# A nanobody interface with a PadR-family regulator

Target, a PadR-family transcriptional regulator from Actinomycetes: MTGARDPQLLKGVLPMLTLAVLARGESYGYQLVTVLRGAGLEDLSTGTLYPVLARLEREDLLTSHLVASPSGPARRYYRASAAGLRTLAERRRAWADLVGTVTRVLDTPPADTTTAPPPAGAGPSRPAEDPS

Starting nanobody: EVQLVESGGGLVQPGRSLTLSCAASGFTSSIDVMGWYRQAPGKQRELVAAIDDGGSEYADSVKGRFTISRDNAKNSIYLQMNSLRPEDTALYYCAALVEEDLGEYWGQGTQVTVSS

In silico complex, binder last:
């Protein structure tokens, strides 16, 4: 039902991903969209990302300014602040911990395999699914 | 048809004021950034002022003298130019960026000449 493009999952991680890209250097809004699409968020739009940029700026986790270009209109460039980099480090750790927990729960085998208990000792006789 | 139409240029004396207008029409997507550029003879085109939802920015040479403003209902921007100097003489262009389609749009320009 839900997948990698679940809007609620994206909403929860997009601020962290945005800060991660900005930790590598200044970028403008469409460049950020392009990088994140290339990383696997293929349907990401400016309409989804730009509110995240505005919120992060209101929270002082990034700053921005308009930069002139001789060949095109001015673009707004964003930079992670020191507080933004600290928040990124915190969110990255929290994400890694959550992934670890999710992986452990999801990789736990189903408990009930009534045809599969290993026999004590040896036995040439076997169910179709569990020769021992 | 997408258009940016500038108006308000002309010949003015040093120290006087002028207001440029730019009306945008035919855009089907939101315009992300609008701004004013100028090009004097023999010089590169330079940013004068730009405005978006995050605010405005100005070239250092015009700070305190020029003010950009935007009327979203009319899809228009304005440039109030006060205390004009001969160095402000240039062809002034309106520009718009629509990041959704990577569209960079330019007007034809309006001439501002500051001379006594």
């Amino acid at each position: 039902m839900t997948g990698a493009r679940d809007p609620q999952l994206l909403k929860g991680v997009l601020p962290m991903l945005t800060l991660a890209v900005l930790a590598r250097g200044e970028s403008y809004g469409y460049q950020l969209v392009t990088v994140l699409r290339g990383a696997g968020l293929e349907d990401l739009s400016t309409g989804t990302l730009y509110p995240v940029l505005a919120r992060l700026e209101r929270e002082d986790l990034l700053t921005s300014h308009l930069v002139a270009s001789p060949s095109g209109p001015a673009r707004r460039y964003y930079r992670a602040s020191a507080a933004g980099l600290r928040t990124l480090a915190e969110r990255r750790r929290a994400w890694a911990d959550l992934v670890g927990t999710v992986t452990r729960v999801l990789d736990t085998p189903p408990a009930d395999t009534t045809t599969a208990p290993p026999p004590a000792g040896a036995g040439p006789s076997r169910p179709a699914e569990d020769p021992s | 048809e997408v258009q940016l139409v500038e108006s308000g240029g002309g010949l003015v004396q040093p120290g006087r004021s002028l207001t440029l207008s730019c009306a945008a029409s035919g855009f089907t997507s939101s315009i992300d950034v609008m701004g004013w550029y100028r090009q004097a003879p023999g010089k590169q085109r330079e940013l004068v002022a730009a405005i978006d939802d995050g605010g405005s920015e100005y070239a250092d040479s015009v700070k305190g003298r020029f003010t950009i403003s935007r009327d979203n209902a009319k899809n228009s921007i304005y440039l109030q130019m006060n205390s004009l100097r001969p160095e402000d003489t240039a062809l002034y262009y309106c520009a718009a960026l629509v990041e959704e389609d990577l569209g960079e749009y330019w007007g034809q320009g309006t001439q501002v000449t500051v001379s006594s």

The site combined helical target residues Y30 and Y50 with two strands, carrying L66, R75 and R76, and the loop between them, around P73. Both chains are numbered sequentially, without an antibody scheme. All structures and outcomes here were computed, and experiments might show otherwise. Each round was built on, and compared with, the best design so far, called the baseline.

## CDR2 and CDR3 against the strands and helices

In round 1, E57Y with E99N was predicted to hinder binding, and neither was kept. Binder E57 had rested on target L66, while binder E99 had hydrogen-bonded to target Y50 and the backbone of target Y30. The variant could not be placed reliably, so the cause remained uncertain.

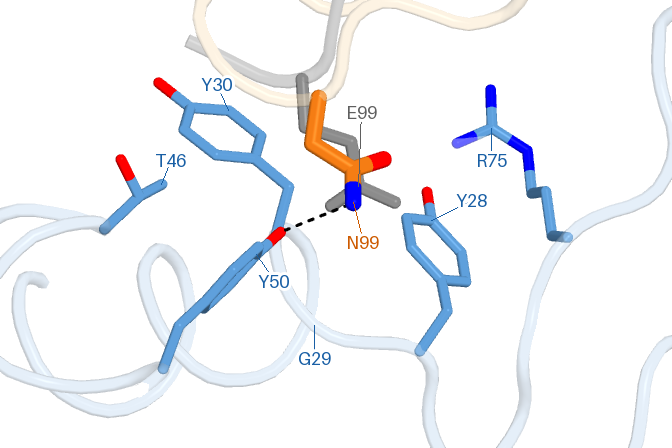
E99N near target Y30, Y50 and R75, with the old side chain gray, the new one orange and target residues blue. In every panel, a dashed line is a polar contact in that particular model; the discussion ignores those that don't recur across predictions.

Round 2 made G54R, and predicted binding rose. The glycine had only grazed target R76. The arginine lay against it, formed a salt bridge with target E57 and hydrogen-bonded to target Y78. Its reach and positive charge probably explained the gain, and it entered the baseline.

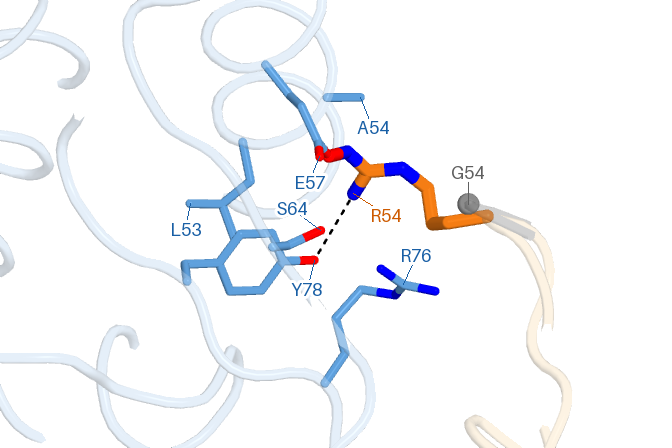
G54R with target E57, R76 and Y78.

After L102M in round 3, computed affinity was about level with the baseline. The leucine had leaned on target Y30, whereas methionine found no lasting partner, suggesting that the leucine contact contributed little. The binder retained L102.

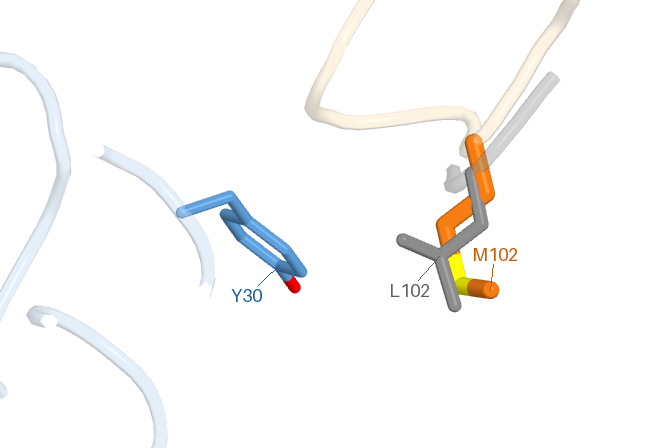
L102M beside target Y30.

In round 4, G55Y with E99L was predicted to hinder binding severely. The pair gave no dependable pose and was dropped. Binder G55 had brushed target L66 and R76, where a tyrosine might not fit, and a leucine side chain could not supply the glutamate's hydrogen bonds. Either mutation could have been responsible.

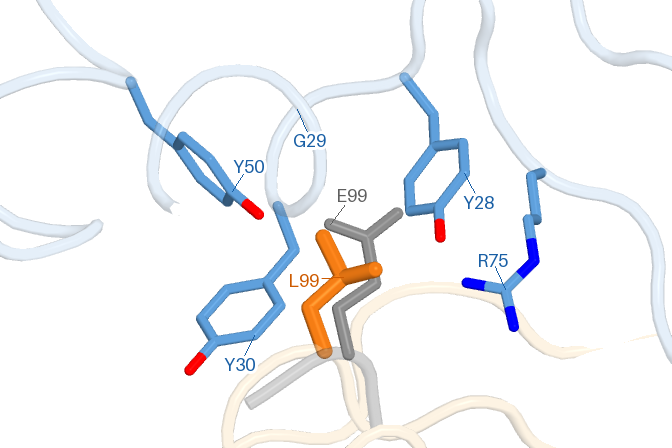
E99L near target Y30 and Y50, with the variant laid onto the earlier design's pose.

Round 5 tried R54D, and modelled binding fell, so the arginine stayed. The variant's placement was uncertain, but a short acid could not have preserved the salt bridge to target E57 and may have repelled that residue.

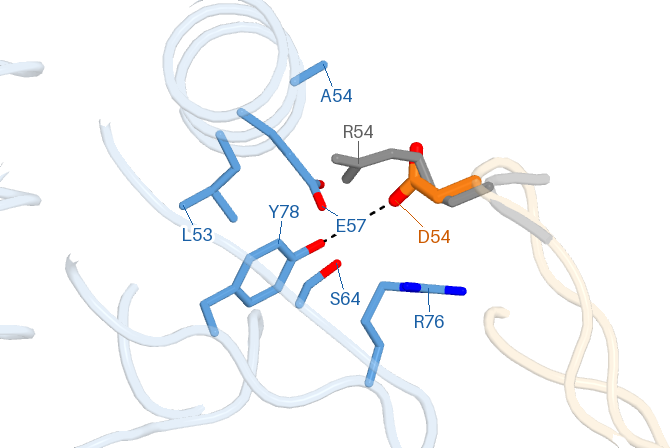
R54D with target E57, R76 and Y78.

## Around target Y30 and the strand arginines

After L97V, E100R and L102W in round 6, the binder showed a predicted gain in affinity, and all three were carried forward. Valine preserved the packing against target P73 and R75. The broad tryptophan ring covered target Y28 as well as Y30, while the arginine barely reached Y30 and lost the glutamate's hydrogen bonds to target Y30 and T46. Added aromatic packing may have outweighed that loss, but no mutation was isolated.

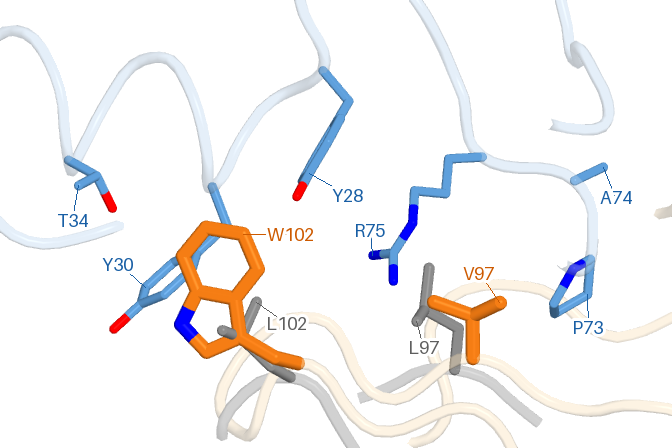
L97V and L102W among target Y28, Y30, P73 and R75.

In round 7, V33I, V97L and W102M together hindered predicted binding and were discarded. Isoleucine reached beyond target L66 to A74 and R75, and leucine touched the same residues as the valine it replaced. Methionine, however, left target Y28 and Y30 for R75, and binder D52 lost its packing against target L66. The new contacts apparently did not repay those lost.

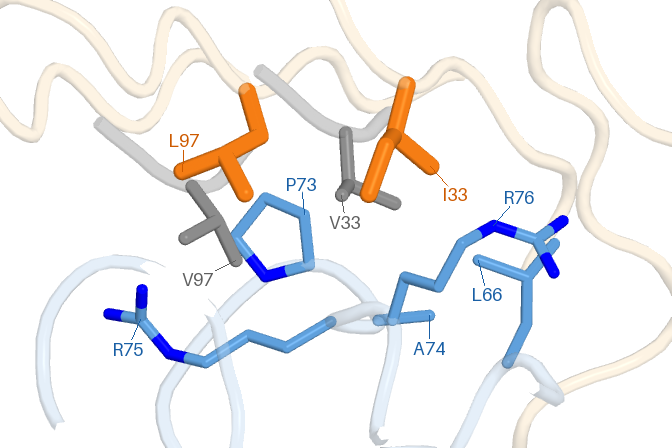
V33I and V97L with target L66, P73, A74 and R75.

Round 8 combined R54D, E99Y and R100E, and computed binding dropped far below the baseline, which stood. Binder D54 gained a salt bridge to target R76 but put its negative charge near target E57. Binder Y99 packed against target Y50 and bonded to the target R76 backbone, giving up the glutamate's hydrogen bonds. The backbone of binder E100 bonded to target T46, while binder V97 lost touch with target R75. Positions 54 and 99 were the likelier causes.

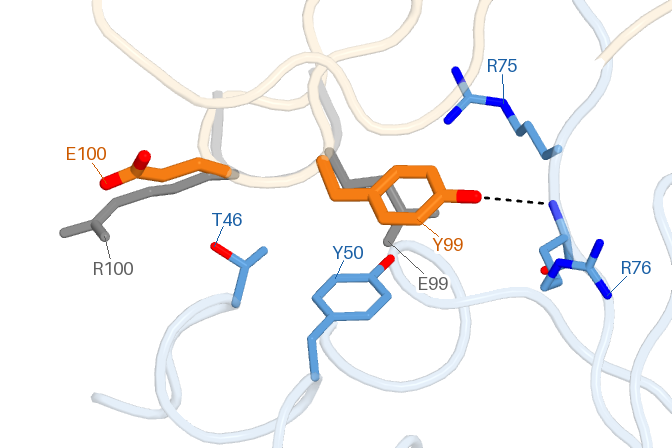
E99Y and R100E near target T46, Y50 and R76, with the old binder laid onto the new pose.

After G55Q, E57Y and W102Y in round 9, the binder showed a large loss in predicted affinity, and none was adopted. The first two added bulk beside target L66, and the third shrank the ring that had covered target Y28 and Y30. Without a trustworthy pose, contacts could not explain the result.

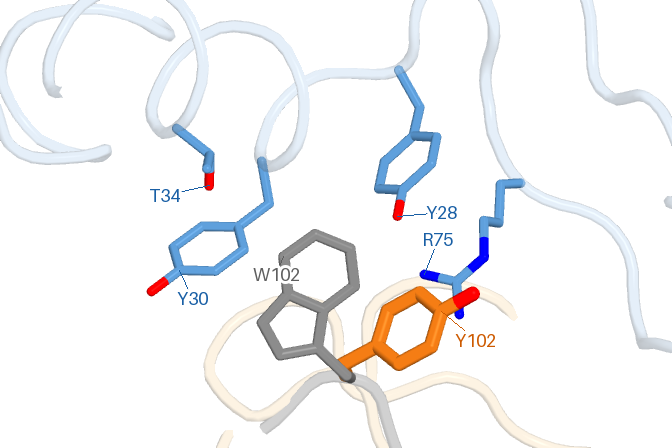
W102Y near target Y28 and Y30, with the variant laid onto the earlier design's pose.

In round 10, G55Y, V97L and R100D were predicted to hinder binding greatly and were set aside. No reliable structure emerged. Leucine at binder position 97 had fitted against target P73 and R75 before, and binder R100 had scarcely touched the target. Suspicion therefore fell on replacing the small, flexible G55, although that was never tested alone.

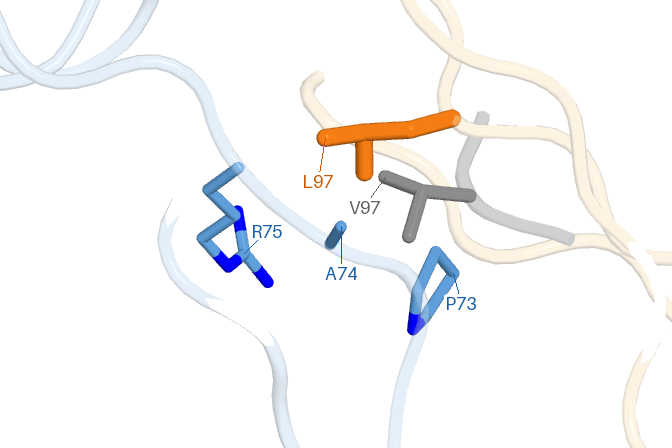
V97L beside target P73, A74 and R75.

Round 11 made W102D, and predicted binding went up, giving a new baseline. Aspartate gave up target Y28, stayed against target Y30 and formed a salt bridge with target R75. Nearby, binder E99 shifted its packing from target Y30 to Y50, and binder E104 settled against target R75. Charge pairing seemed to serve this position better than a large ring.

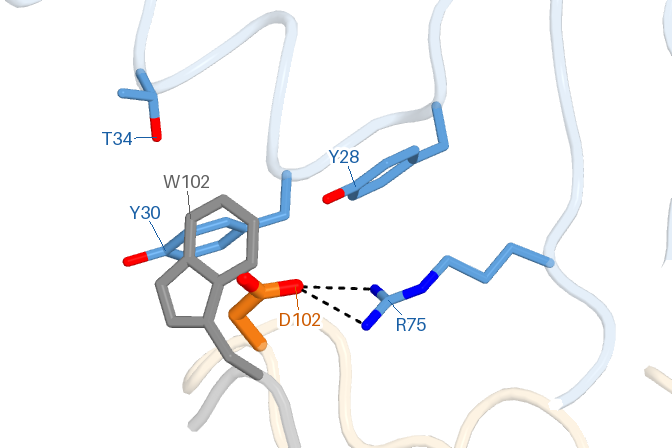
W102D with target Y28, Y30 and R75.

## Packing over target L66

After V33D and E99I in round 12, modelled affinity fell steeply, and the baseline was unchanged. The variant had no convincing pose. One mutation put a charge where valine had met hydrophobic target L66, and the other removed the carboxylate that bonded to target Y30 and Y50. Both were plausible chemical mismatches.

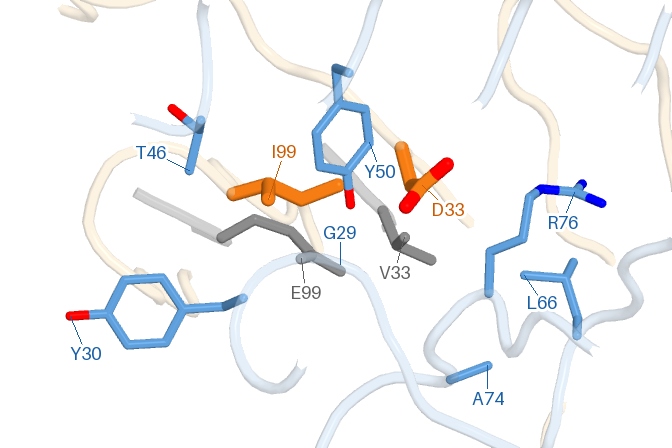
E99I and V33D among target Y30, Y50 and L66.

In round 13, I51L, D52L and A95S were predicted to hinder binding severely and were rejected. Binder I51 had only skimmed target L66, binder D52 had packed there and paired with target R76, and binder A95 had rested on target P73. Losing the salt bridge may have mattered most, but the variant could not be positioned with confidence.

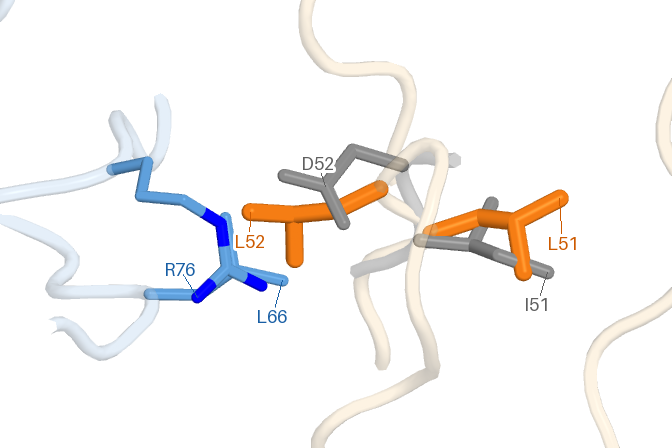
D52L and I51L near target L66 and R76, with the variant laid onto the earlier design's pose.

## CDR3 between target T46 and R75

Round 14 paired R100E with D102G, and computed binding rose, so both were kept. Where arginine had hardly touched target Y30, glutamate packed against target S45 and T46, hydrogen-bonded to T46, and engaged target R37 through a salt bridge and a backbone hydrogen bond. Glycine traded the aspartate's salt bridge with target R75 for a backbone hydrogen bond. Binder D32 now touched target Y50, while binder E99 lost its hydrogen bond there but gained packing against target G29 and Y30. Glycine may have let the loop resettle, though the credit could not be divided.

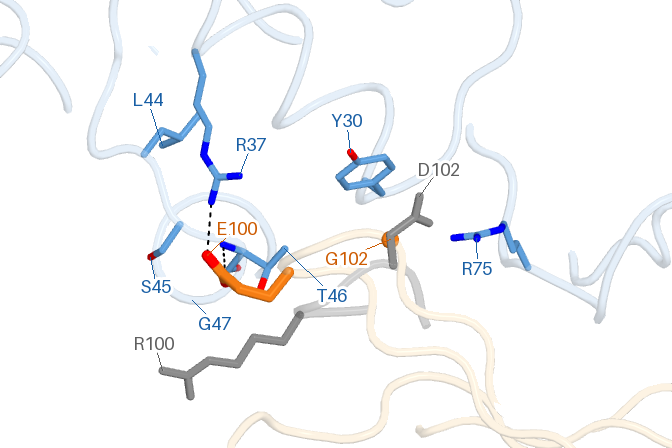
R100E and D102G with target R37, S45, T46 and R75.

After A50Y and E104M in round 15, the binder showed a large loss in expected affinity, and neither was retained. Tyrosine may have crowded target L66 and A74, which the alanine had just reached, and methionine could not keep the glutamate's salt bridge to target R75. No dependable pose distinguished these explanations.

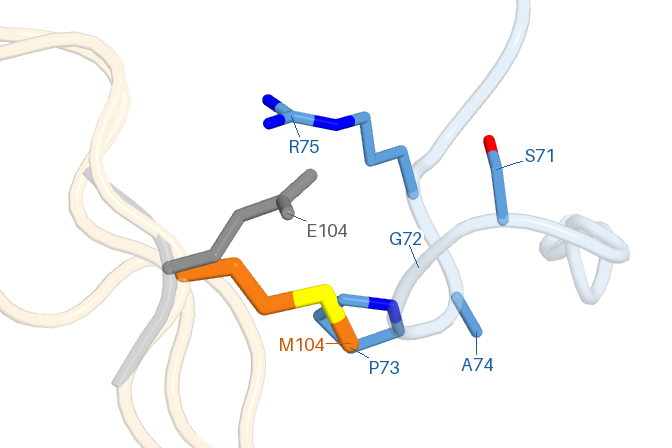
E104M near target P73 and R75, with the variant laid onto the earlier design's pose.

## The whole interface

The round 14 design ranked best, with a confidently modelled interface and predicted binding far above that of the start. It differed by G54R, L97V and L102G, since position 100 had returned to glutamate.

Final nanobody: EVQLVESGGGLVQPGRSLTLSCAASGFTSSIDVMGWYRQAPGKQRELVAAIDDRGSEYADSVKGRFTISRDNAKNSIYLQMNSLRPEDTALYYCAAVVEEDGGEYWGQGTQVTVSS

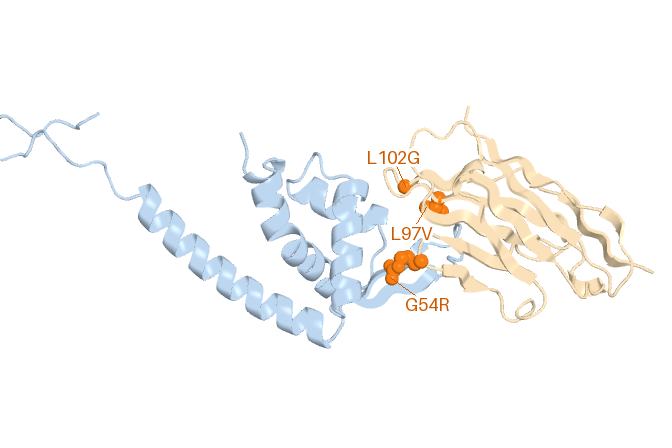
The final complex, with the target pale blue, the binder pale orange and side chains that differ from the start as orange spheres.

The predictions favored an acidic CDR3, with binder E99 at the target Y30 backbone, E100 facing target R37 and T46, and both E99 and E104 paired with target R75. Binder position 102 needed no bulk: aspartate outranked tryptophan, and glycine did better still alongside E100. In CDR2, they favored complementary charges, with D52 opposite target R76 and R54 opposite target E57. Nonpolar packing completed the interface, with binder V33 on target L66, binder L47 on target A68, and binder Y37, A95, V97 and W106 around target P73.

The predictions disfavored an acid at binder position 54. On the weaker evidence of combined mutations, they also argued against removing the binder's acids at 52, 99 and 104, charging position 33, or adding bulk at 50, 55 and 57.